Our starting design is a 91-residue minibinder that lays its fourth and fifth helices against a hydrogenase maturation protease from Pseudomonadota. The structures here are computed, and every verdict on binding is a prediction from a modeled interface, not a measurement.

Here is the target: MLLVIGCGNPARSDDGAGIEVVRRLSQRHPGPESPMKLIDAGTSGMEVMFQVRGAAHTVIVDACSSGGEPGAVYRLPAKEAATPTEHRYGMHGLRWDHALYAGQKMHGENFLDHAEVFLIEAGSLDYGLELGAAAQRGVALVVAEIEKLAALA

And here is the starting binder: MDLKKELENFNLDSEDSEEKLREVLGGNISDEDIKEIKSLLKDFQKKFGEEALKEFLKFMFALAEIYGGKITAKELIQALEEFAEKYKEHN

Predicted structure:
Amino acid sequence: MLLVIGCGNPARSDDGAGIEVVRRLSQRHPGPESPMKLIDAGTSGMEVMFQVRGAAHTVIVDACSSGGEPGAVYRLPAKEAATPTEHRYGMHGLRWDHALYAGQKMHGENFLDHAEVFLIEAGSLDYGLELGAAAQRGVALVVAEIEKLAALA
Amino acid sequence: MDLKKELENFNLDSEDSEEKLREVLGGNISDEDIKEIKSLLKDFQKKFGEEALKEFLKFMFALAEIYGGKITAKELIQALEEFAEKYKEHN
């Protein structure tokens, strides 16, 4: 069973990209025969931390703003994303990357061994309910990759 | 900070518990905030037991490590309350 956790704030334009991935997967794989468990964590890093515990394979999806090309997709081990390095926050509390770092301290170094992250480069983080075209292309790429992972499980 | 060592020696009922909390969380936390944090830890222990308290303390110390005093006491208290709610939901 693949656990897929979408993160972000859908009221902030492309920051909703991770949530949109989960929404599309839910529509494509409805019901109890789904090969995936799908979680909309919103902006709750706490929810991400509690969901990862005990999962055989976890995929976390969020947007990022790294100066790269909008819609670009980055894939990395969750252990590399779970860093104690200070990050800029918007108006939100504990982010999932810091929560995952705390989770490692709570549960040991193996906590994230089977977890990975997809990041979608945002074009806009202004207030807005819609994804830009570039972010939508990134979402489609991540949906396809997650479906490949689910087929291999 | 050695989280394992701090947890092994930490006792909420000891006379030095507030001093130890202040050392971990940073020197700018008020006496009122320390007492509120201690109250949350005791309430959590009472509700969920000693093993759950160890997880709660590990979470608190990890936040102190991440933010190094840049998180306010109010923000820390809010995070601990959220942890308790999520712990209840998942346990």
């Amino acid at each position: 069973m693949l656990l897929v956790i979408g993160c972000g704030n859908p009221a902030r334009s492309d920051d909703g990209a991770g949530i949109e991935v989960v929404r599309r997967l839910s529509q494509r794989h409805p019901g109890p025969e789904s090969p995936m468990k799908l979680i909309d964590a919103g902006t709750s890093g706490m929810e991400v931390m509690f969901q990862v515990r005990g999962a055989a394979h976890t995929v976390i999806v969020d947007a990022c703003s790294s100066g790269g090309e909008p819609g670009a997709v980055y894939r990395l081990p969750a252990k590399e994303a779970a860093t104690p390095t200070e990050h800029r926050y918007g108006m939100h509390g504990l982010r999932w990357d810091h929560a995952l770092y705390a989770g490692q301290k709570m549960h040991g170094e193996n906590f994230l061994d089977h977890a990975e992250v997809f990041l979608i480069e945002a074009g806009s983080l202004d207030y807005g309910l819609e994804l830009g075209a570039a972010a939508q292309r990134g979402v489609a790429l991540v949906v396809a990759e997650i479906e490949k992972l689910a087929a291999l499980a | 900070m050695d989280l394992k060592k701090e947890l092994e020696n930490f006792n909420l009922d000891s006379e030095d518990s507030e001093e130890k909390l202040r050392e971990v969380l940073g020197g700018n936390i008020s006496d009122e905030d320390i007492k509120e944090i201690k109250s949350l830890l005791k309430d959590f222990q009472k509700k969920f037991g000693e093993e759950a308290l160890k997880e709660f303390l590990k979470f608190m110390f990890a936040l102190a490590e991440i933010y190094g005093g840049k998180i306010t006491a109010k923000e820390l208290i809010q995070a601990l309350e959220e942890f308790a709610e999520k712990y209840k939901e998942h346990n």

On the binder's fourth helix, Phe59 sits among target Met46, Met49, Leu94, Ala102 and Met106, while Tyr67 hydrogen-bonds to target His98. On its fifth, Phe83, Lys86, Tyr87 and His90 gather around target Phe50. Each candidate makes swaps in the running best and is compared with it. Residues are the binder's unless I assign them to the target.

We begin with lysine 4 to aspartate and lysine 70 to serine, and computed binding goes up. Position 4 has no lasting target contact, and loop position 70 merely shifts from grazing target Glu86 to grazing target His87 and Arg88. Elsewhere, Glu65 gains a salt bridge to target Lys105, which may help, though neither swap can take sole credit. Both carry forward.

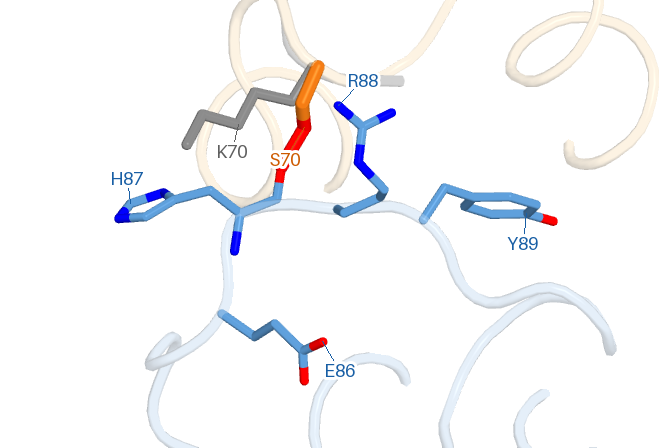
Lysine 70 (gray) to serine (orange), with target Glu86, His87, Arg88 and Tyr89 in blue. In every panel, a dashed line is a polar contact in that particular model; only those that persist from model to model count as bonds in the text.

With glutamate 55 to isoleucine and glutamate 82 to arginine, computed binding holds about level. Position 55 trades a salt bridge with target Arg53 for hydrophobic contact with target Met106. Arg82 only brushes target Met46, where glutamate packed, and His90 loses its hydrogen bond to target Glu47. Gains and losses may cancel, and the running best stays.

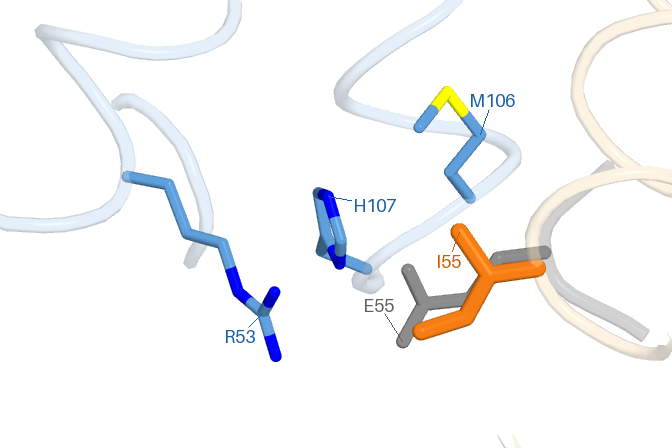
Glutamate 55 to isoleucine, beside target Arg53, Met106 and His107.

The next candidate, phenylalanine 59 to leucine with alanine 62 to lysine, is predicted to impair binding severely. No reliable bound arrangement emerges, so there are no new contacts to read. Plausibly, leucine underfills the ring's hydrophobic pocket, while lysine brings bulk and like charge to where alanine met target Lys105.

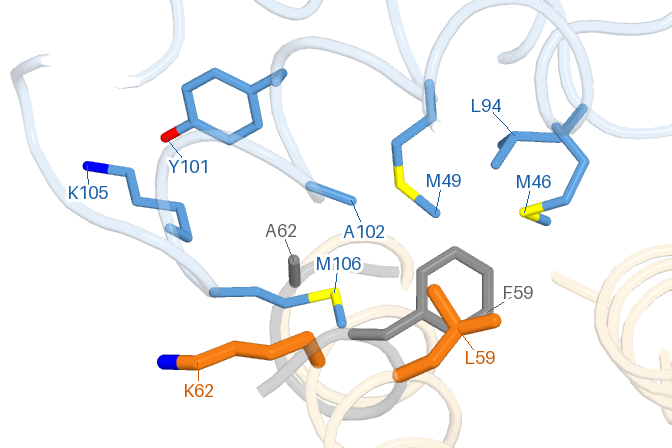
Phenylalanine 59 to leucine and alanine 62 to lysine, with target residues including Met46, Ala102 and Lys105.

Swap lysine 58 to arginine and glutamate 82 to arginine, and computed binding goes down. Arg58 still rests on target Met106, but position 82 again loosens from target Met46, and His90's hydrogen bond again disappears. That repetition casts suspicion on Arg82 without isolating it.

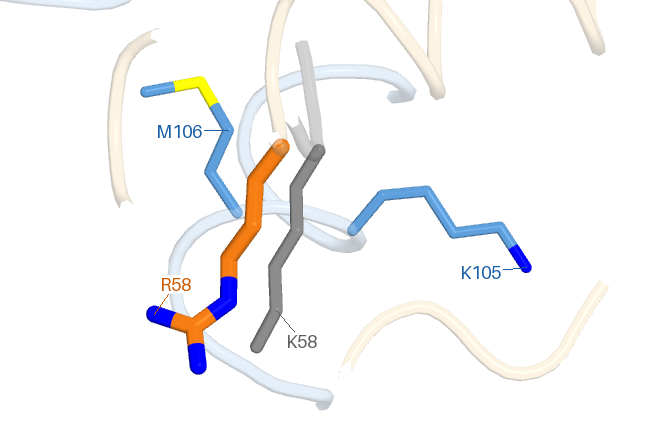
Lysine 58 to arginine, near target Lys105 and Met106.

Serine 70 to proline with tyrosine 87 to phenylalanine is predicted to impair binding. Phe87 keeps the contact with target Phe50, but Pro70 loses serine's light touch on the target, and Tyr67 lets go of target Tyr89 and Leu94 and loses its hydrogen bond. Proline's restricted backbone may reshape the loop and displace that nearby tyrosine.

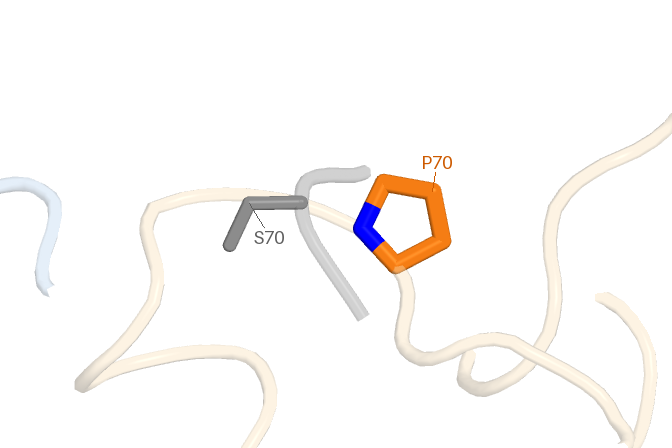
Serine 70 to proline, with the old binder overlaid on the new pose and no target residue near enough to draw.

Now take phenylalanine 59 to tyrosine and asparagine 91 to histidine: computed binding goes down sharply. Position 91 skims target Phe50 either way. Tyr59 keeps the same neighbors, yet Tyr67 parts from target His98. A likely reading is that a hydroxyl is costly to bury in this greasy pocket and nudges the helix.

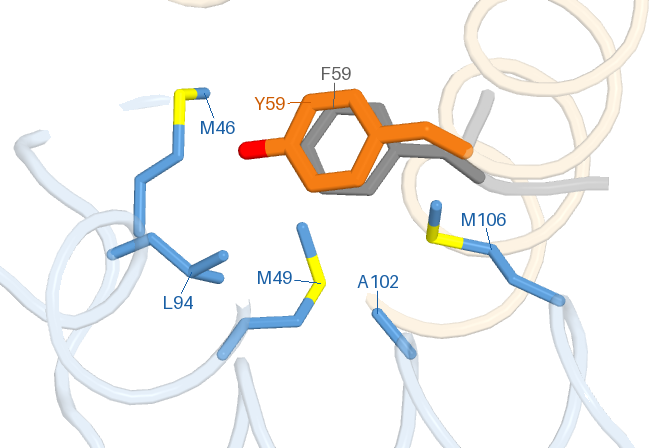
Phenylalanine 59 to tyrosine, among target Met46, Met49, Leu94, Ala102 and Met106.

Lysine 58 to histidine with serine 70 to glutamate leaves computed binding essentially unchanged. His58 adds a hydrogen bond to the backbone of target Lys105, but Glu65's salt bridge to that lysine goes, and Glu70 stays peripheral. It looks like an even exchange, and neither swap is kept.

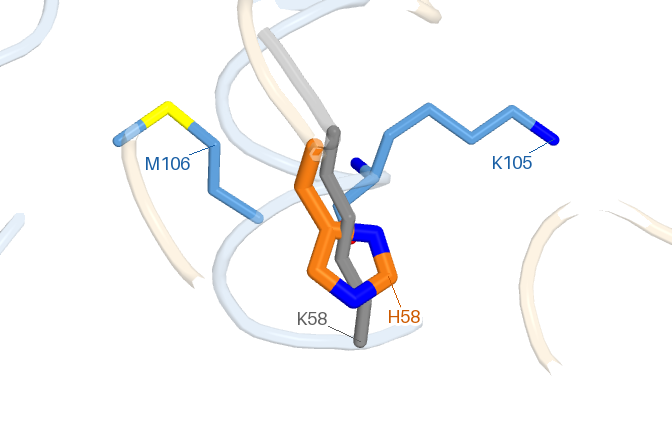
Lysine 58 to histidine, alongside target Lys105 and Met106.

For methionine 1 to asparagine and histidine 90 to asparagine, computed binding goes down. Position 1 has no steady partner before or after. Asn90 still meets target Phe50 but lacks histidine's hydrogen bond to target Glu47 and its contact with target Gln51, so shorter reach is the likelier cause.

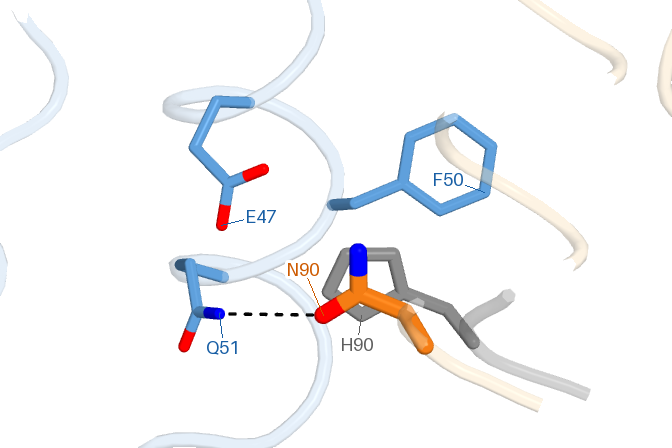
Histidine 90 to asparagine, with target Glu47, Phe50 and Gln51.

Tyrosine 67 to tryptophan and glutamate 82 to tryptophan are together predicted to impair binding greatly. Trp67 gains a backbone hydrogen bond with target Arg88 but abandons target Tyr89 and His98. Trp82 spreads across target Met46, Met49 and Phe50, while Phe59 and Leu63 lose target Leu94. The larger rings seem to win new contacts by disrupting the existing fit.

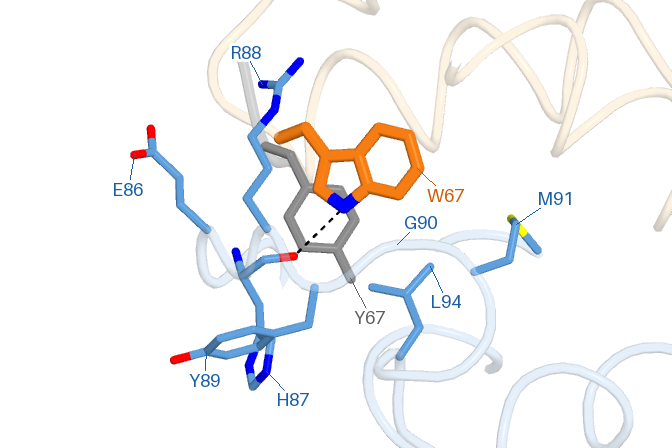
Tyrosine 67 to tryptophan, beside target Glu86 through Met91 and Leu94.

When we swap isoleucine 66 to asparagine and alanine 79 to leucine, computed binding goes down. Isoleucine lay against the rings of target His98 and Tyr101, whereas polar asparagine meets target Pro84 instead. Position 79 leaves target Tyr89, and Tyr67 leaves target His98 and Leu94. Lost nonpolar packing could explain the result, with either swap contributing.

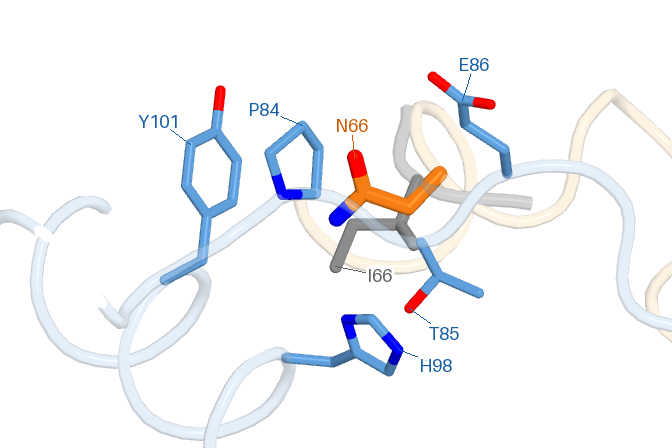
Isoleucine 66 to asparagine, with target Pro84, Thr85, Glu86, His98 and Tyr101.

A candidate combining tyrosine 67 to histidine with glutamate 75 to leucine is predicted to impair binding. Tyrosine spanned target His87, Arg88, Tyr89, Leu94 and His98; of these, the smaller histidine retains only Tyr89. Binder positions 71, 75 and 79 all lose that same ring, suggesting a looser hold on the target's loop.

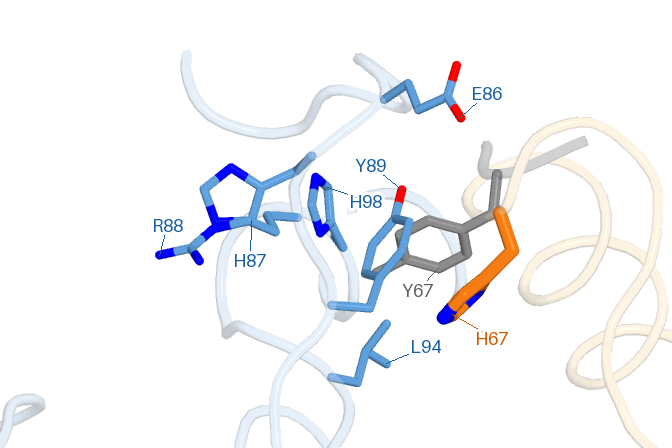
Tyrosine 67 to histidine, near target Glu86 through Tyr89, Leu94 and His98.

With tyrosine 87 to lysine and histidine 90 to glutamine, computed binding goes down steeply. The binder can no longer be placed with confidence. Both original rings leaned on target Phe50, and flexible polar chains are probably poor substitutes against an aromatic surface.

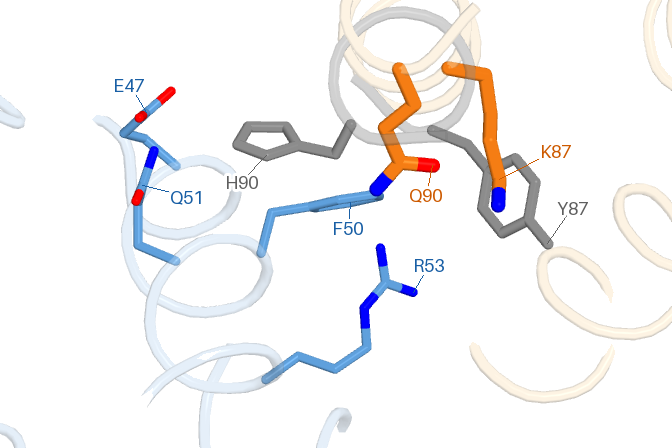
Tyrosine 87 to lysine and histidine 90 to glutamine, with target Glu47, Phe50, Gln51 and Arg53.

Pairing phenylalanine 59 to tyrosine with tyrosine 67 to leucine is predicted to impair binding heavily. Tyr59 loses target Leu94, and Leu67 holds only target Arg88. Both candidates carrying Tyr59 fare badly, consistent with an unwelcome hydroxyl, although removing the ring at 67 may add its own cost.

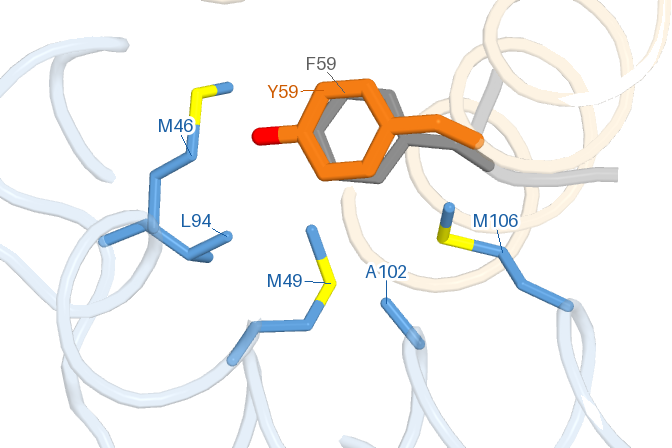
Phenylalanine 59 to tyrosine, with target Met46, Met49, Leu94, Ala102 and Met106.

Next come phenylalanine 59 to methionine and serine 70 to histidine, and computed binding goes down. Met59 keeps the target's methionines but misses its Leu94 and Ala102, while His70 just grazes target Arg88. Hydrophobicity alone may not replace a broad, flat ring.

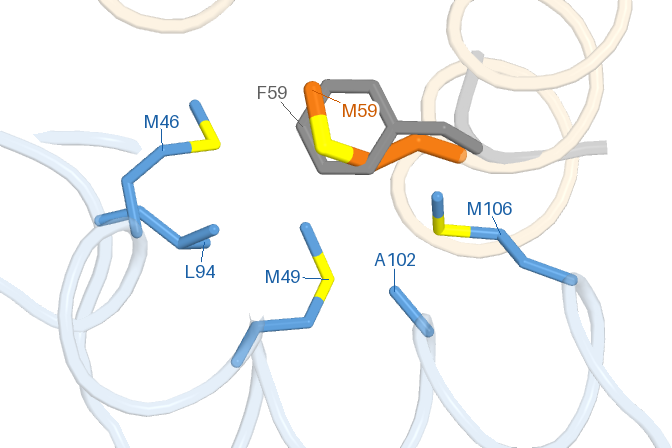
Phenylalanine 59 to methionine, amid target Met46, Met49, Leu94, Ala102 and Met106.

After swapping glutamate 55 to lysine and alanine 79 to arginine, we see computed binding go far down. The salt bridge with target Arg53 becomes a meeting of positive charges. Arg79 moves onto target Leu94, and Tyr67 loses both that residue and target Tyr89. Repulsion and crowding are both plausible causes.

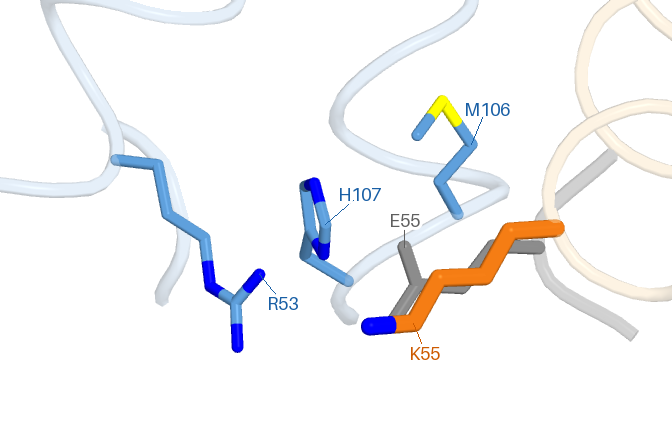
Glutamate 55 to lysine, near target Arg53, Met106 and His107.

Glutamate 55 to leucine with alanine 79 to leucine is predicted to improve binding. Leu55 gives up the salt bridge and lies against target Met106 and His107, while Leu79 offers target Tyr89 a larger nonpolar side chain. Ile66 and Ser70 gain hydrogen bonds involving the backbone, to target His87 and Tyr89 respectively. Together these apparently outweigh losses that include Glu65's salt bridge. Leu79 also appeared in a losing candidate with Asn66, so its value may depend on context. This becomes the running best.

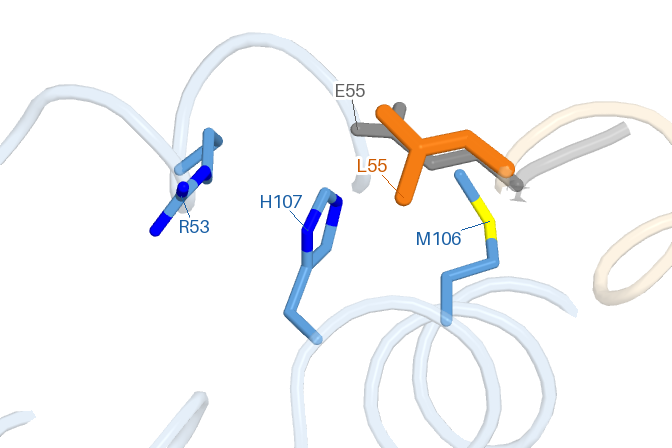
Glutamate 55 to leucine, beside target Arg53, Met106 and His107.

With phenylalanine 56 to methionine and tyrosine 87 to phenylalanine, computed binding stays about the same, and neither swap is kept. Position 56 makes no consistent target contact, and Phe87 still covers target Phe50. The hydroxyl at 87 seems dispensable, which points toward Pro70 as the trouble in that earlier pairing.

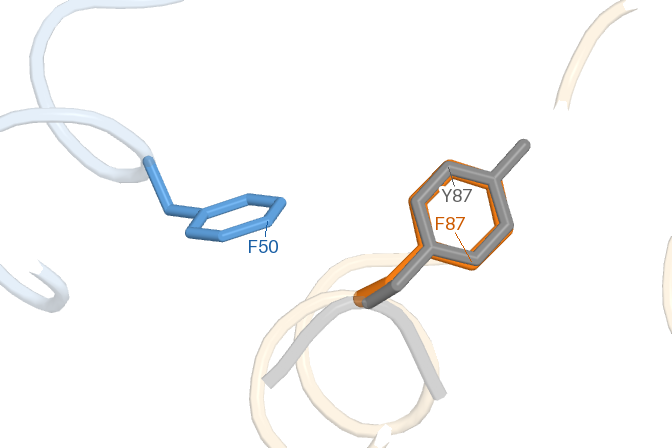
Tyrosine 87 to phenylalanine, against target Phe50.

The best design overall therefore carries lysine 4 to aspartate, glutamate 55 to leucine, lysine 70 to serine and alanine 79 to leucine. Its interface is confidently modeled, and its computed binding is far above the starting design's.

Here is its sequence: MDLDKELENFNLDSEDSEEKLREVLGGNISDEDIKEIKSLLKDFQKKFGEEALKLFLKFMFALAEIYGGSITAKELIQLLEEFAEKYKEHN

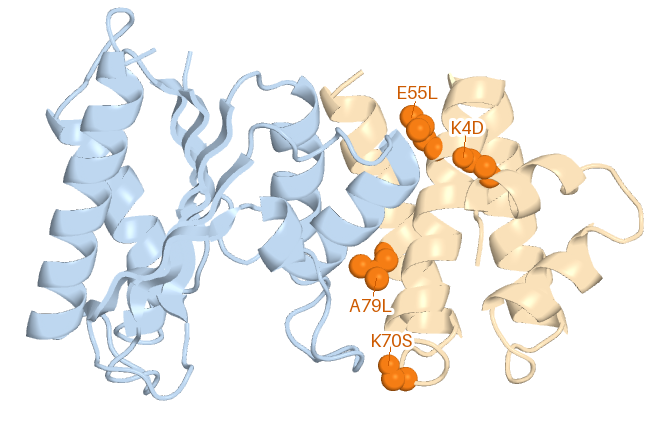
The whole final complex, with the target pale blue, the binder pale orange and the side chains that differ from the start as orange spheres.

So what does this target want? Remembering that the swaps came in pairs, the predictions favor phenylalanine at 59 in the target's methionine-rich pocket, tyrosine at 67 linking the target's loop to its His98, and nonpolar isoleucine beside it at 66. They favor rings at 87 and 90 around target Phe50, alongside the untested Phe83, as well as leucines together at 55 and 79, with serine at 70 able to hydrogen-bond to the target's backbone.

They disfavor shrinking or adding a hydroxyl to Phe59, replacing Tyr67, and putting proline at 70 or positive charge at 55, 62, 79 and perhaps 82. Above all, they favor preserving the aromatic fit and extending nonpolar contact around it, even at the price of a salt bridge.